Researcher: What surface does this nanobody cover on its target, a peptidyl-prolyl cis-trans isomerase from Metakinetoplastina?

The target is: MRISERAFMDIAIGTKAPRRIVFKLFPRKCPSAVKNFIELCSGNVSTDTYESGNRDKLISESALPQLTYKNSTFHRVEKGYLIQGGDIVTGRGTEQLSIYGGTFSAPEEVRASVFDKPGLVGTASSSPNAHGSQFFILTAKEANHLNGTCICFGQVADGLDVVQEIEQVPIDPSGFPSLKVSIVDCGVLE

The starting binder is: QWQLVESGGGLVQAGGSLRLSCTASGFTFSILTIGWYRQTAGNEREWVAFIRPNGYIYYADSVKGRFTISRDNAKNTVYLQMNSLKPEDTAVYYCAAYKITLGGTKEYWGQGTPVTVSS

A model of the two together, with the target as the first chain:
């Protein structure tokens, strides 16, 4: 029986009808990052996995976000460079959370990662040792400055036109889009 | 240590021109989003013009067609050519840069250069 290496996100830009992005993921190369992304797409995160890794006990159980990309946003658009989303806590790019609790470290996956073509998908991290739910989709020809920091765990298999449409959303100088770019549904594909 | 140093401000008659410069040091300049805010007394700073690493440019509506931003990566410098100046363009002009990381955005400010447009 073959395990799917594919996920999808249905994207609504403002009030427009949703359109789909399909991802091909790299589970052999990046098993930790792929598991995190897949389970956040499916919303079927193991309670034992999260609670065993959760070191921040100050967050009440009722205040914890649902561990899913569903109803989260792309909060940053950098035309000609990347689009970024996956802050499942605030939607503003200020928080990281993983299925493992807090952030995770996967140095072998970082070392295996190269950002050398458009459509690659990576963990949105400023540290090679602290990855979470935030991710980006590369639209530039390459982003070699991210090698050694981010995990390249997948690529867009279908829907690059949707990514390009997100890129065209007007932004302020800090990169926040003027129209809400929402992941209205997401999941795993066979 | 990083620096943003503005120059080119001053006093000019309405209808005149000025060219502001901002030189950045202590950065990887090619990955900055960099440009200009302005501020009048008692008001919030407002953005004027910005240029992104890929060359994409934003102008505030109030300056479109009169102001032109450009960057010279070899000199680590951004320029604001201000033409057809009006008294309402009188402000302190701040060079501002965004260093966008995937964990957040850091913003950096120059000290400001005053521009006065007399009627």
């Amino acid at each position: 029986m073959r395990i799917s290496e594919r996920a999808f996100m249905d994207i609504a830009i403002g009030t427009k009808a949703p359109r789909r992005i399909v991802f091909k993921l790299f589970p052999r190369k990046c098993p930790s990052a792929v598991k995190n992304f897949i389970e956040l797409c499916s919303g079927n995160v193991s309670t034992d996995t999260y609670e065993s890794g959760n070191r921040d006990k100050l967050i009440s159980e009722s205040a914890l976000p649902q561990l899913t990309y569903k109803n989260s946003t792309f909060h940053r658009v950098e035309k000609g460079y990347l689009i970024q989303g996956g802050d499942i806590v605030t939607g503003r790019g200020t928080e990281q959370l993983s299925i493992y609790g807090g952030t995770f470290s996967a140095p072998e996956e970082v070392r295996a990662s190269v950002f050398d073509k458009p459509g690659l998908v990576g963990t949105a991290s400023s540290s090679p040792n602290a990855h979470g739910s935030q991710f980006f989709i590369l639209t530039a020809k390459e982003a070699n400055h991210l090698n050694g920091t981010c995990i390249c765990f997948g690529q867009v298999a279908d829907g690059l036109d949707v990514v390009q449409e997100i890129e065209q959303v007007p932004i302020d100088p800090s990169g926040f889009p003027s129209l809400k770019v929402s992941i209205v549904d997401c999941g795993v594909l066979e | 240590q990083w620096q943003l140093v503005e120059s080119g401000g001053g006093l000019v008659q309405a209808g005149g021109s000025l060219r502001l410069s901002c030189t950045a040091s202590g950065f990887t300049f090619s990955i900055l989003t960099i440009g200009w805010y302005r501020q009048t007394a008692g008001n919030e700073r407002e953005w004027v013009a910005f240029i992104r690493p890929n060359g994409y440019i934003y102008y505030a509506d109030s300056v479109k067609g009169r102001f032109t931003i450009s960057r010279d990566n070899a000199k680590n410098t951004v320029y604001l050519q201000m033409n057809s100046l009006k008294p309402e363009d009188t402000a302190v002009y701040y060079c501002a840069a965004y260093k966008i990381t995937l964990g957040g955005t850091k913003e950096y400010w120059g000290q400001g250069t005053p521009v006065t447009v007399s009627s």

Modeller: It covers strands carrying the target's R76, E78, Q84 and F136, helical L146, and loops including K79, A124 to S126, and I171 to G175. Numbering is sequential along each chain, with no antibody scheme. Every structure and outcome here is a computed view of the interface, not a laboratory measurement.

Researcher: Is T101->I expected to increase the binder's affinity for the target?

Modeller: No, a decrease is expected. In CDR3, T101 only grazes the target's R76 and Q84. The variant cannot be placed reliably, but a larger, nonpolar side chain may suit those polar neighbours poorly.

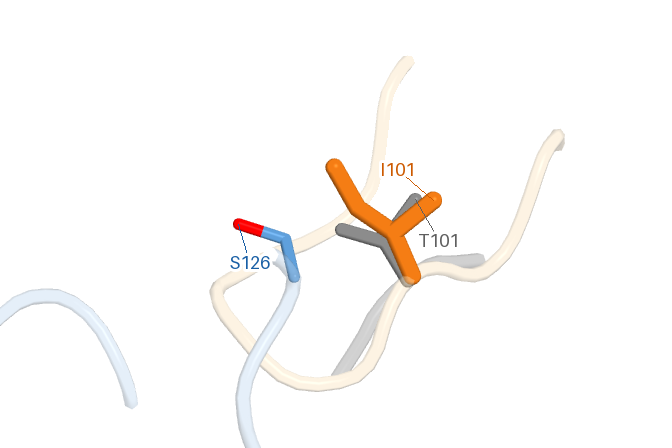
T101->I near target S126, with the old side chain gray, the new one orange and the target's residues blue. Throughout, dashed lines are the polar contacts of just the one model drawn; the discussion ignores those that don't recur across predictions.

Researcher: Rate R52->V as positive, negative or null for affinity.

Modeller: Negative, most likely. In CDR2, R52 forms a salt bridge with the target's E78. Valine's placement is uncertain, but it has neither the charge nor the reach for that pairing.

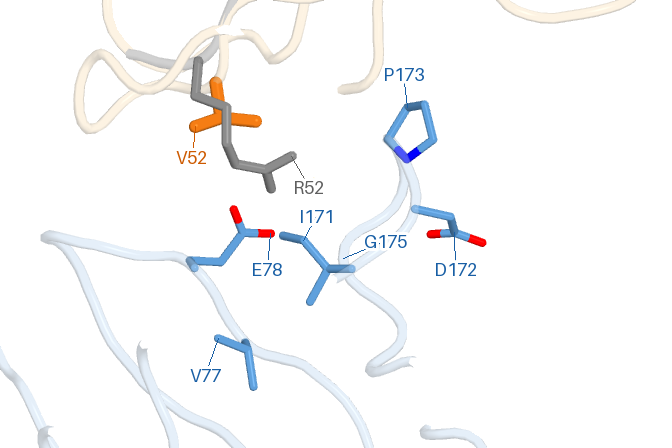
R52->V, overlaid on the earlier pose, near target E78, I171 and P173.

Researcher: What's the effect of T33->L on binding?

Modeller: Negative, by prediction. In CDR1, T33 lightly touches the target's P173. No dependable pose emerges with leucine, which may be too long for the space.

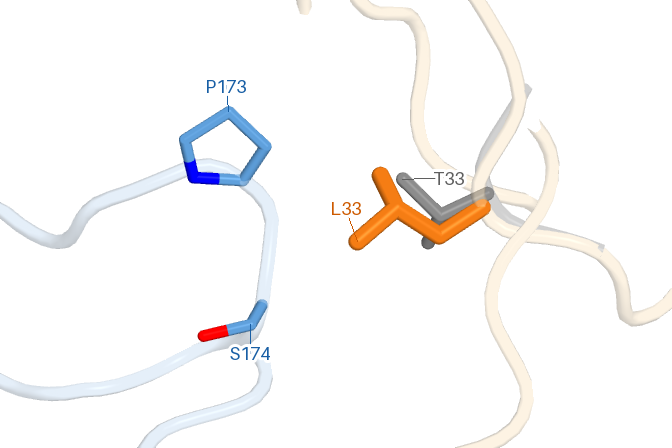
T33->L, overlaid on the earlier pose, near target P173 and S174.

Researcher: In what direction, if any, would N54->E move binding?

Modeller: Downward, as modelled. In CDR2, N54 hydrogen-bonds to the backbone of the target's K79. The new contacts are unclear, but glutamate lacks asparagine's donor group and may forfeit that bond.

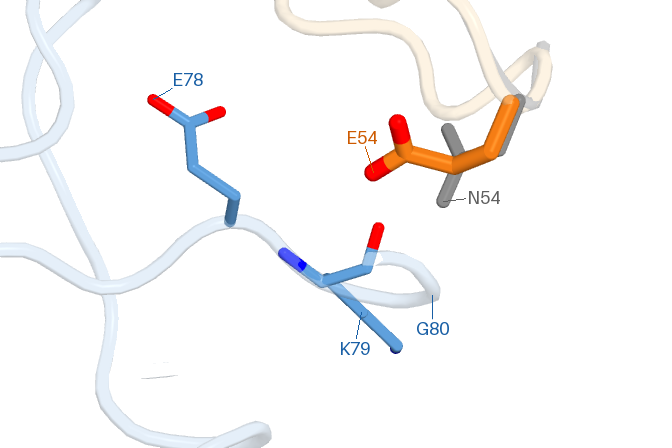
N54->E, overlaid on the earlier pose, near target E78, K79 and G80.

Researcher: Does Y56->N weaken or strengthen the association?

Modeller: It is predicted to strengthen it, and this variant becomes the incumbent, the best design so far. In CDR2, Y56 rests against the target's K79, whereas asparagine hardly reaches it. Reduced contact does not itself explain the gain, though a small polar residue may be easier to accommodate.

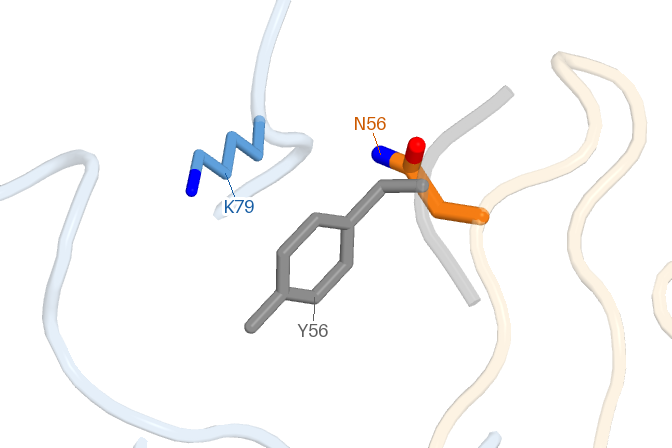
Y56->N beside target K79.

Researcher: Is G103->A expected to increase affinity over that incumbent?

Modeller: No, essentially no change is expected, so glycine stays. This CDR3 residue brushes the target's S125 and S126 as glycine, and G93 and S126 as alanine. The binder's L102 also loses its packing against target L82, at no evident net cost.

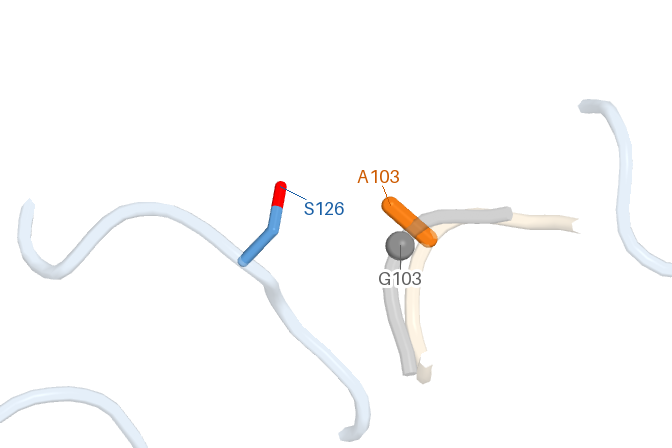
G103->A beside target S126.

Researcher: How do you rate N56->R together with Y98->H for affinity?

Modeller: Strongly negative, on the predictions. In the incumbent, N56 skims the target's K79, and Y98 in CDR3 lies against target P173 and S174. The variant has no trustworthy pose. Arginine might repel that lysine, but this trial alone cannot separate the mutations.

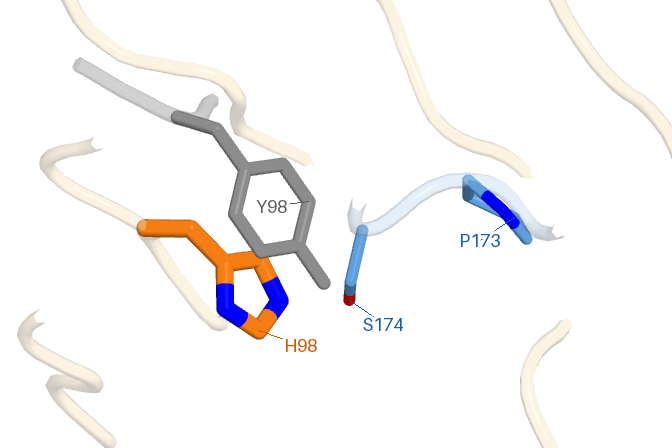
Y98->H near target P173 and S174.

Researcher: What does Y98->H alone do to binding?

Modeller: Positive, as computed, and it joins Y56->N in the incumbent. Histidine keeps the packing against the target's P173 and S174 and adds a hydrogen bond to S174, while the binder's F50 gains contact with target I171. A smaller, polar ring seems to suit this loop. That points to N56->R, alone or in combination, as the previous trial's problem.

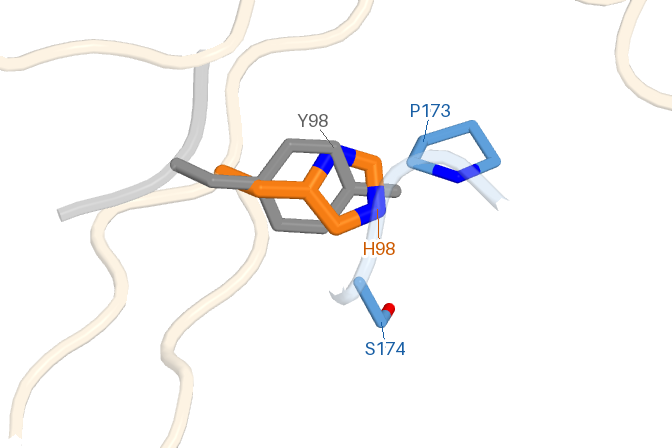
Y98->H beside target P173 and S174.

Researcher: Which way, if any, would R52->H with N54->Y move binding?

Modeller: Sharply downward, by prediction. The binder's R52 pairs with target E78 and packs against I171, despite the like charge of target R76 nearby, while binder N54 bonds to the target's K79 backbone. The variant cannot be positioned with confidence. Both polar links may be lost, but neither mutation can be singled out.

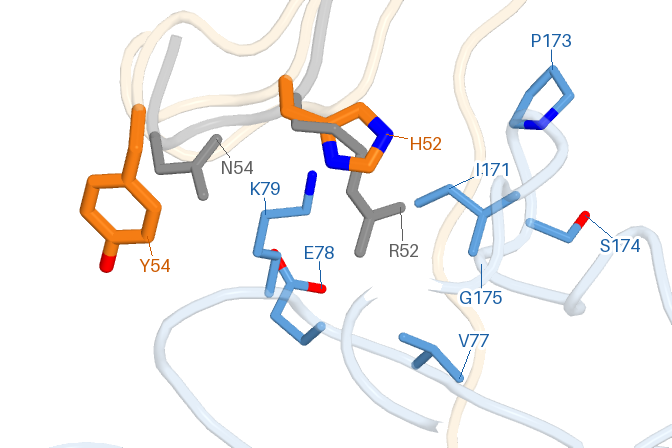
R52->H and N54->Y, overlaid on the earlier pose, near target E78, K79 and I171.

Researcher: Does G104->H weaken or strengthen the association?

Modeller: It is expected to weaken it greatly. In CDR3, G104 just reaches the target's G93, and histidine leaves the pose unresolved. There may be no room for a ring, or the loop may need glycine's backbone freedom.

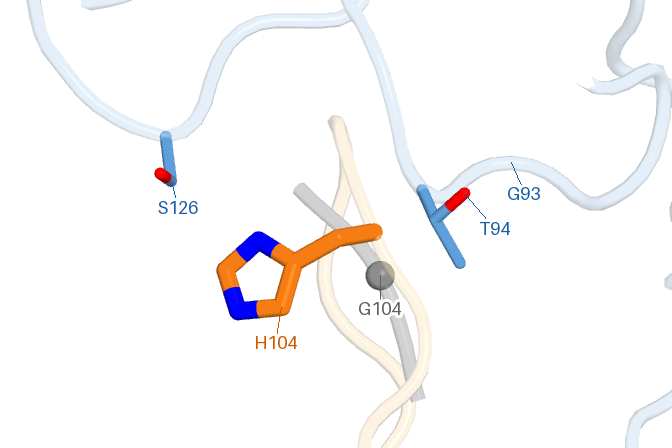
G104->H near target G93, T94 and S126.

Researcher: Is I100->L expected to increase affinity?

Modeller: No, a decrease is expected. Either side chain at this CDR3 position packs against the target's R76 and S174, so the contacts don't explain the loss. Isoleucine's branching near the backbone may fit better.

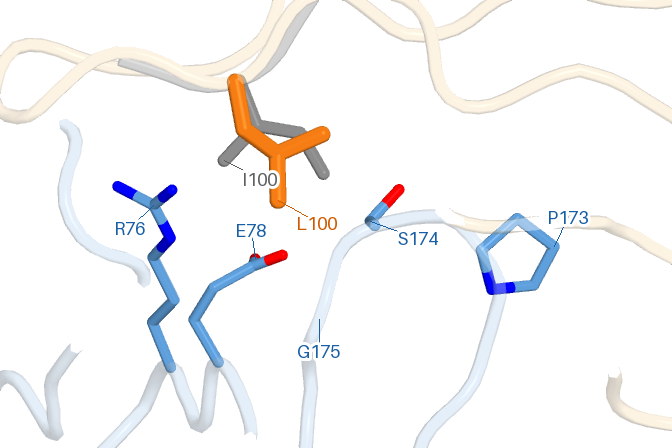
I100->L near target R76, E78 and S174.

Researcher: Rate R52->Q as positive, negative or null for affinity.

Modeller: Negative by a wide margin, as modelled. Arginine bridges to the target's E78 and leans on its I171, while glutamine yields no reliable arrangement. Since valine also falls short, I infer that this position needs length and positive charge together.

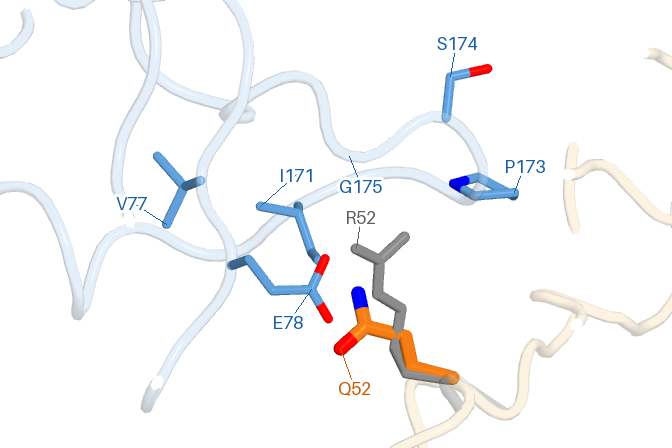
R52->Q, overlaid on the earlier pose, near target E78, I171 and P173.

Researcher: What's the effect of G103->A with T105->V on binding?

Modeller: Positive, by prediction, and both enter the incumbent. Binder residue 103 grazes the target's G93 and S126 either way. Further along CDR3, T105 scarcely meets target S174, whereas the similarly sized, nonpolar valine packs against it, although binder H98 loses its hydrogen bond there. G103->A alone is neutral in an earlier background, which suggests valine contributes, but no variant isolates it.

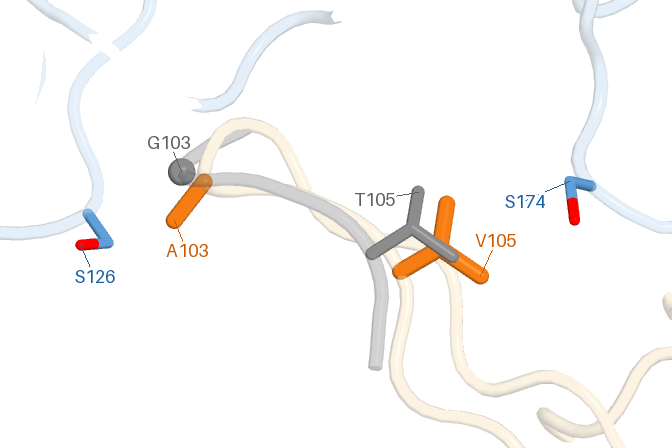
G103->A and T105->V near target S126 and S174.

Researcher: In what direction would Y58->F with I100->V move binding?

Modeller: Far downward, as computed. In CDR2, Y58 sits against the target's I171, while binder I100 meets target R76 and S174. The variant's contacts are uncertain. One mutation removes a hydroxyl and the other a carbon, and either or both could be responsible.

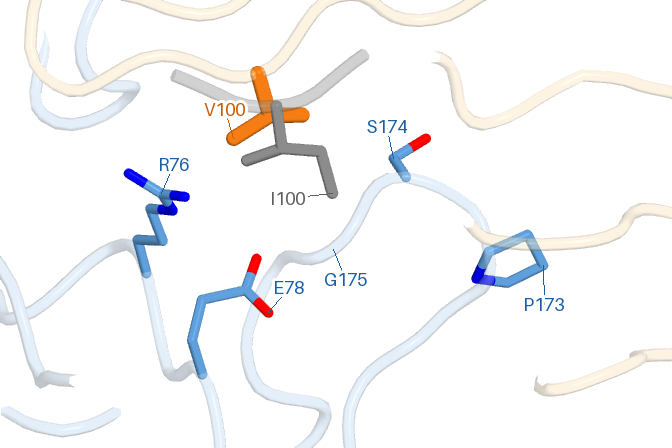
I100->V near target R76, E78 and S174.

Researcher: Does F50->W weaken or strengthen the association?

Modeller: It is predicted to weaken it severely. In CDR2, F50 lies across the target's I171, D172 and P173. Tryptophan gives no credible pose, perhaps because its larger ring overfills a snug site.

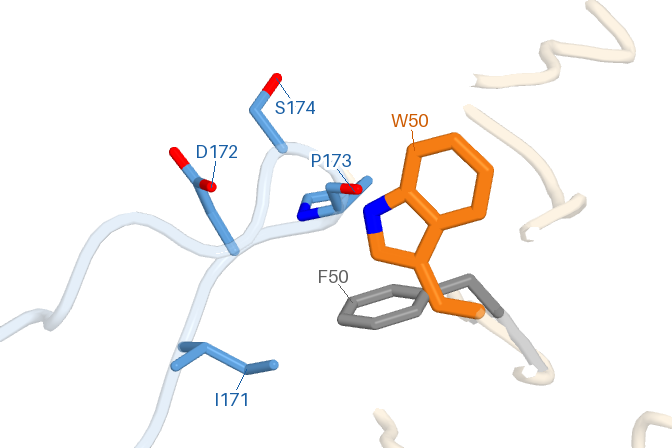
F50->W, overlaid on the earlier pose, near target I171, D172 and P173.

Researcher: Which design is best overall?

Modeller: The one carrying Y56->N, Y98->H, G103->A and T105->V. It is predicted to bind far better than the start, with a confidently modelled interface.

Its sequence is: QWQLVESGGGLVQAGGSLRLSCTASGFTFSILTIGWYRQTAGNEREWVAFIRPNGNIYYADSVKGRFTISRDNAKNTVYLQMNSLKPEDTAVYYCAAHKITLAGVKEYWGQGTPVTVSS

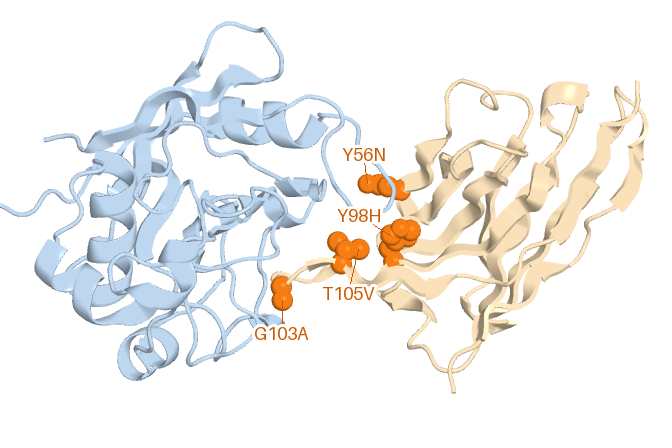
The final complex, target pale blue and binder pale orange, with side chains that differ from the start as orange spheres.

Researcher: So what does this target want from a binder?

Modeller: The predictions favor close packing around the target's loop from I171 to S174. The binder's T33, Y37, W47, F50 and H98 surround target P173. Binder F50, R52 and Y58 cover target I171, while binder H98, I100 and V105 meet target S174. Histidine is preferred to tyrosine at binder position 98, and isoleucine to leucine at 100, which also lies against target R76.

They also favor keeping two polar links in CDR2: the long, positive R52 to target E78, and the small amide N54 to the target's K79 backbone. The binder's L102, never varied here, supplies hydrophobic packing against target A124, F136 and L146, plus a backbone hydrogen bond to target Q84.

As for what to avoid, the predictions disfavor extra bulk at binder positions 33, 50, 101 and 104, glutamate at 54, any tested replacement of R52, and trimming Y58 and I100 together. At binder position 56, they prefer a small neutral amide to tyrosine, and probably to arginine.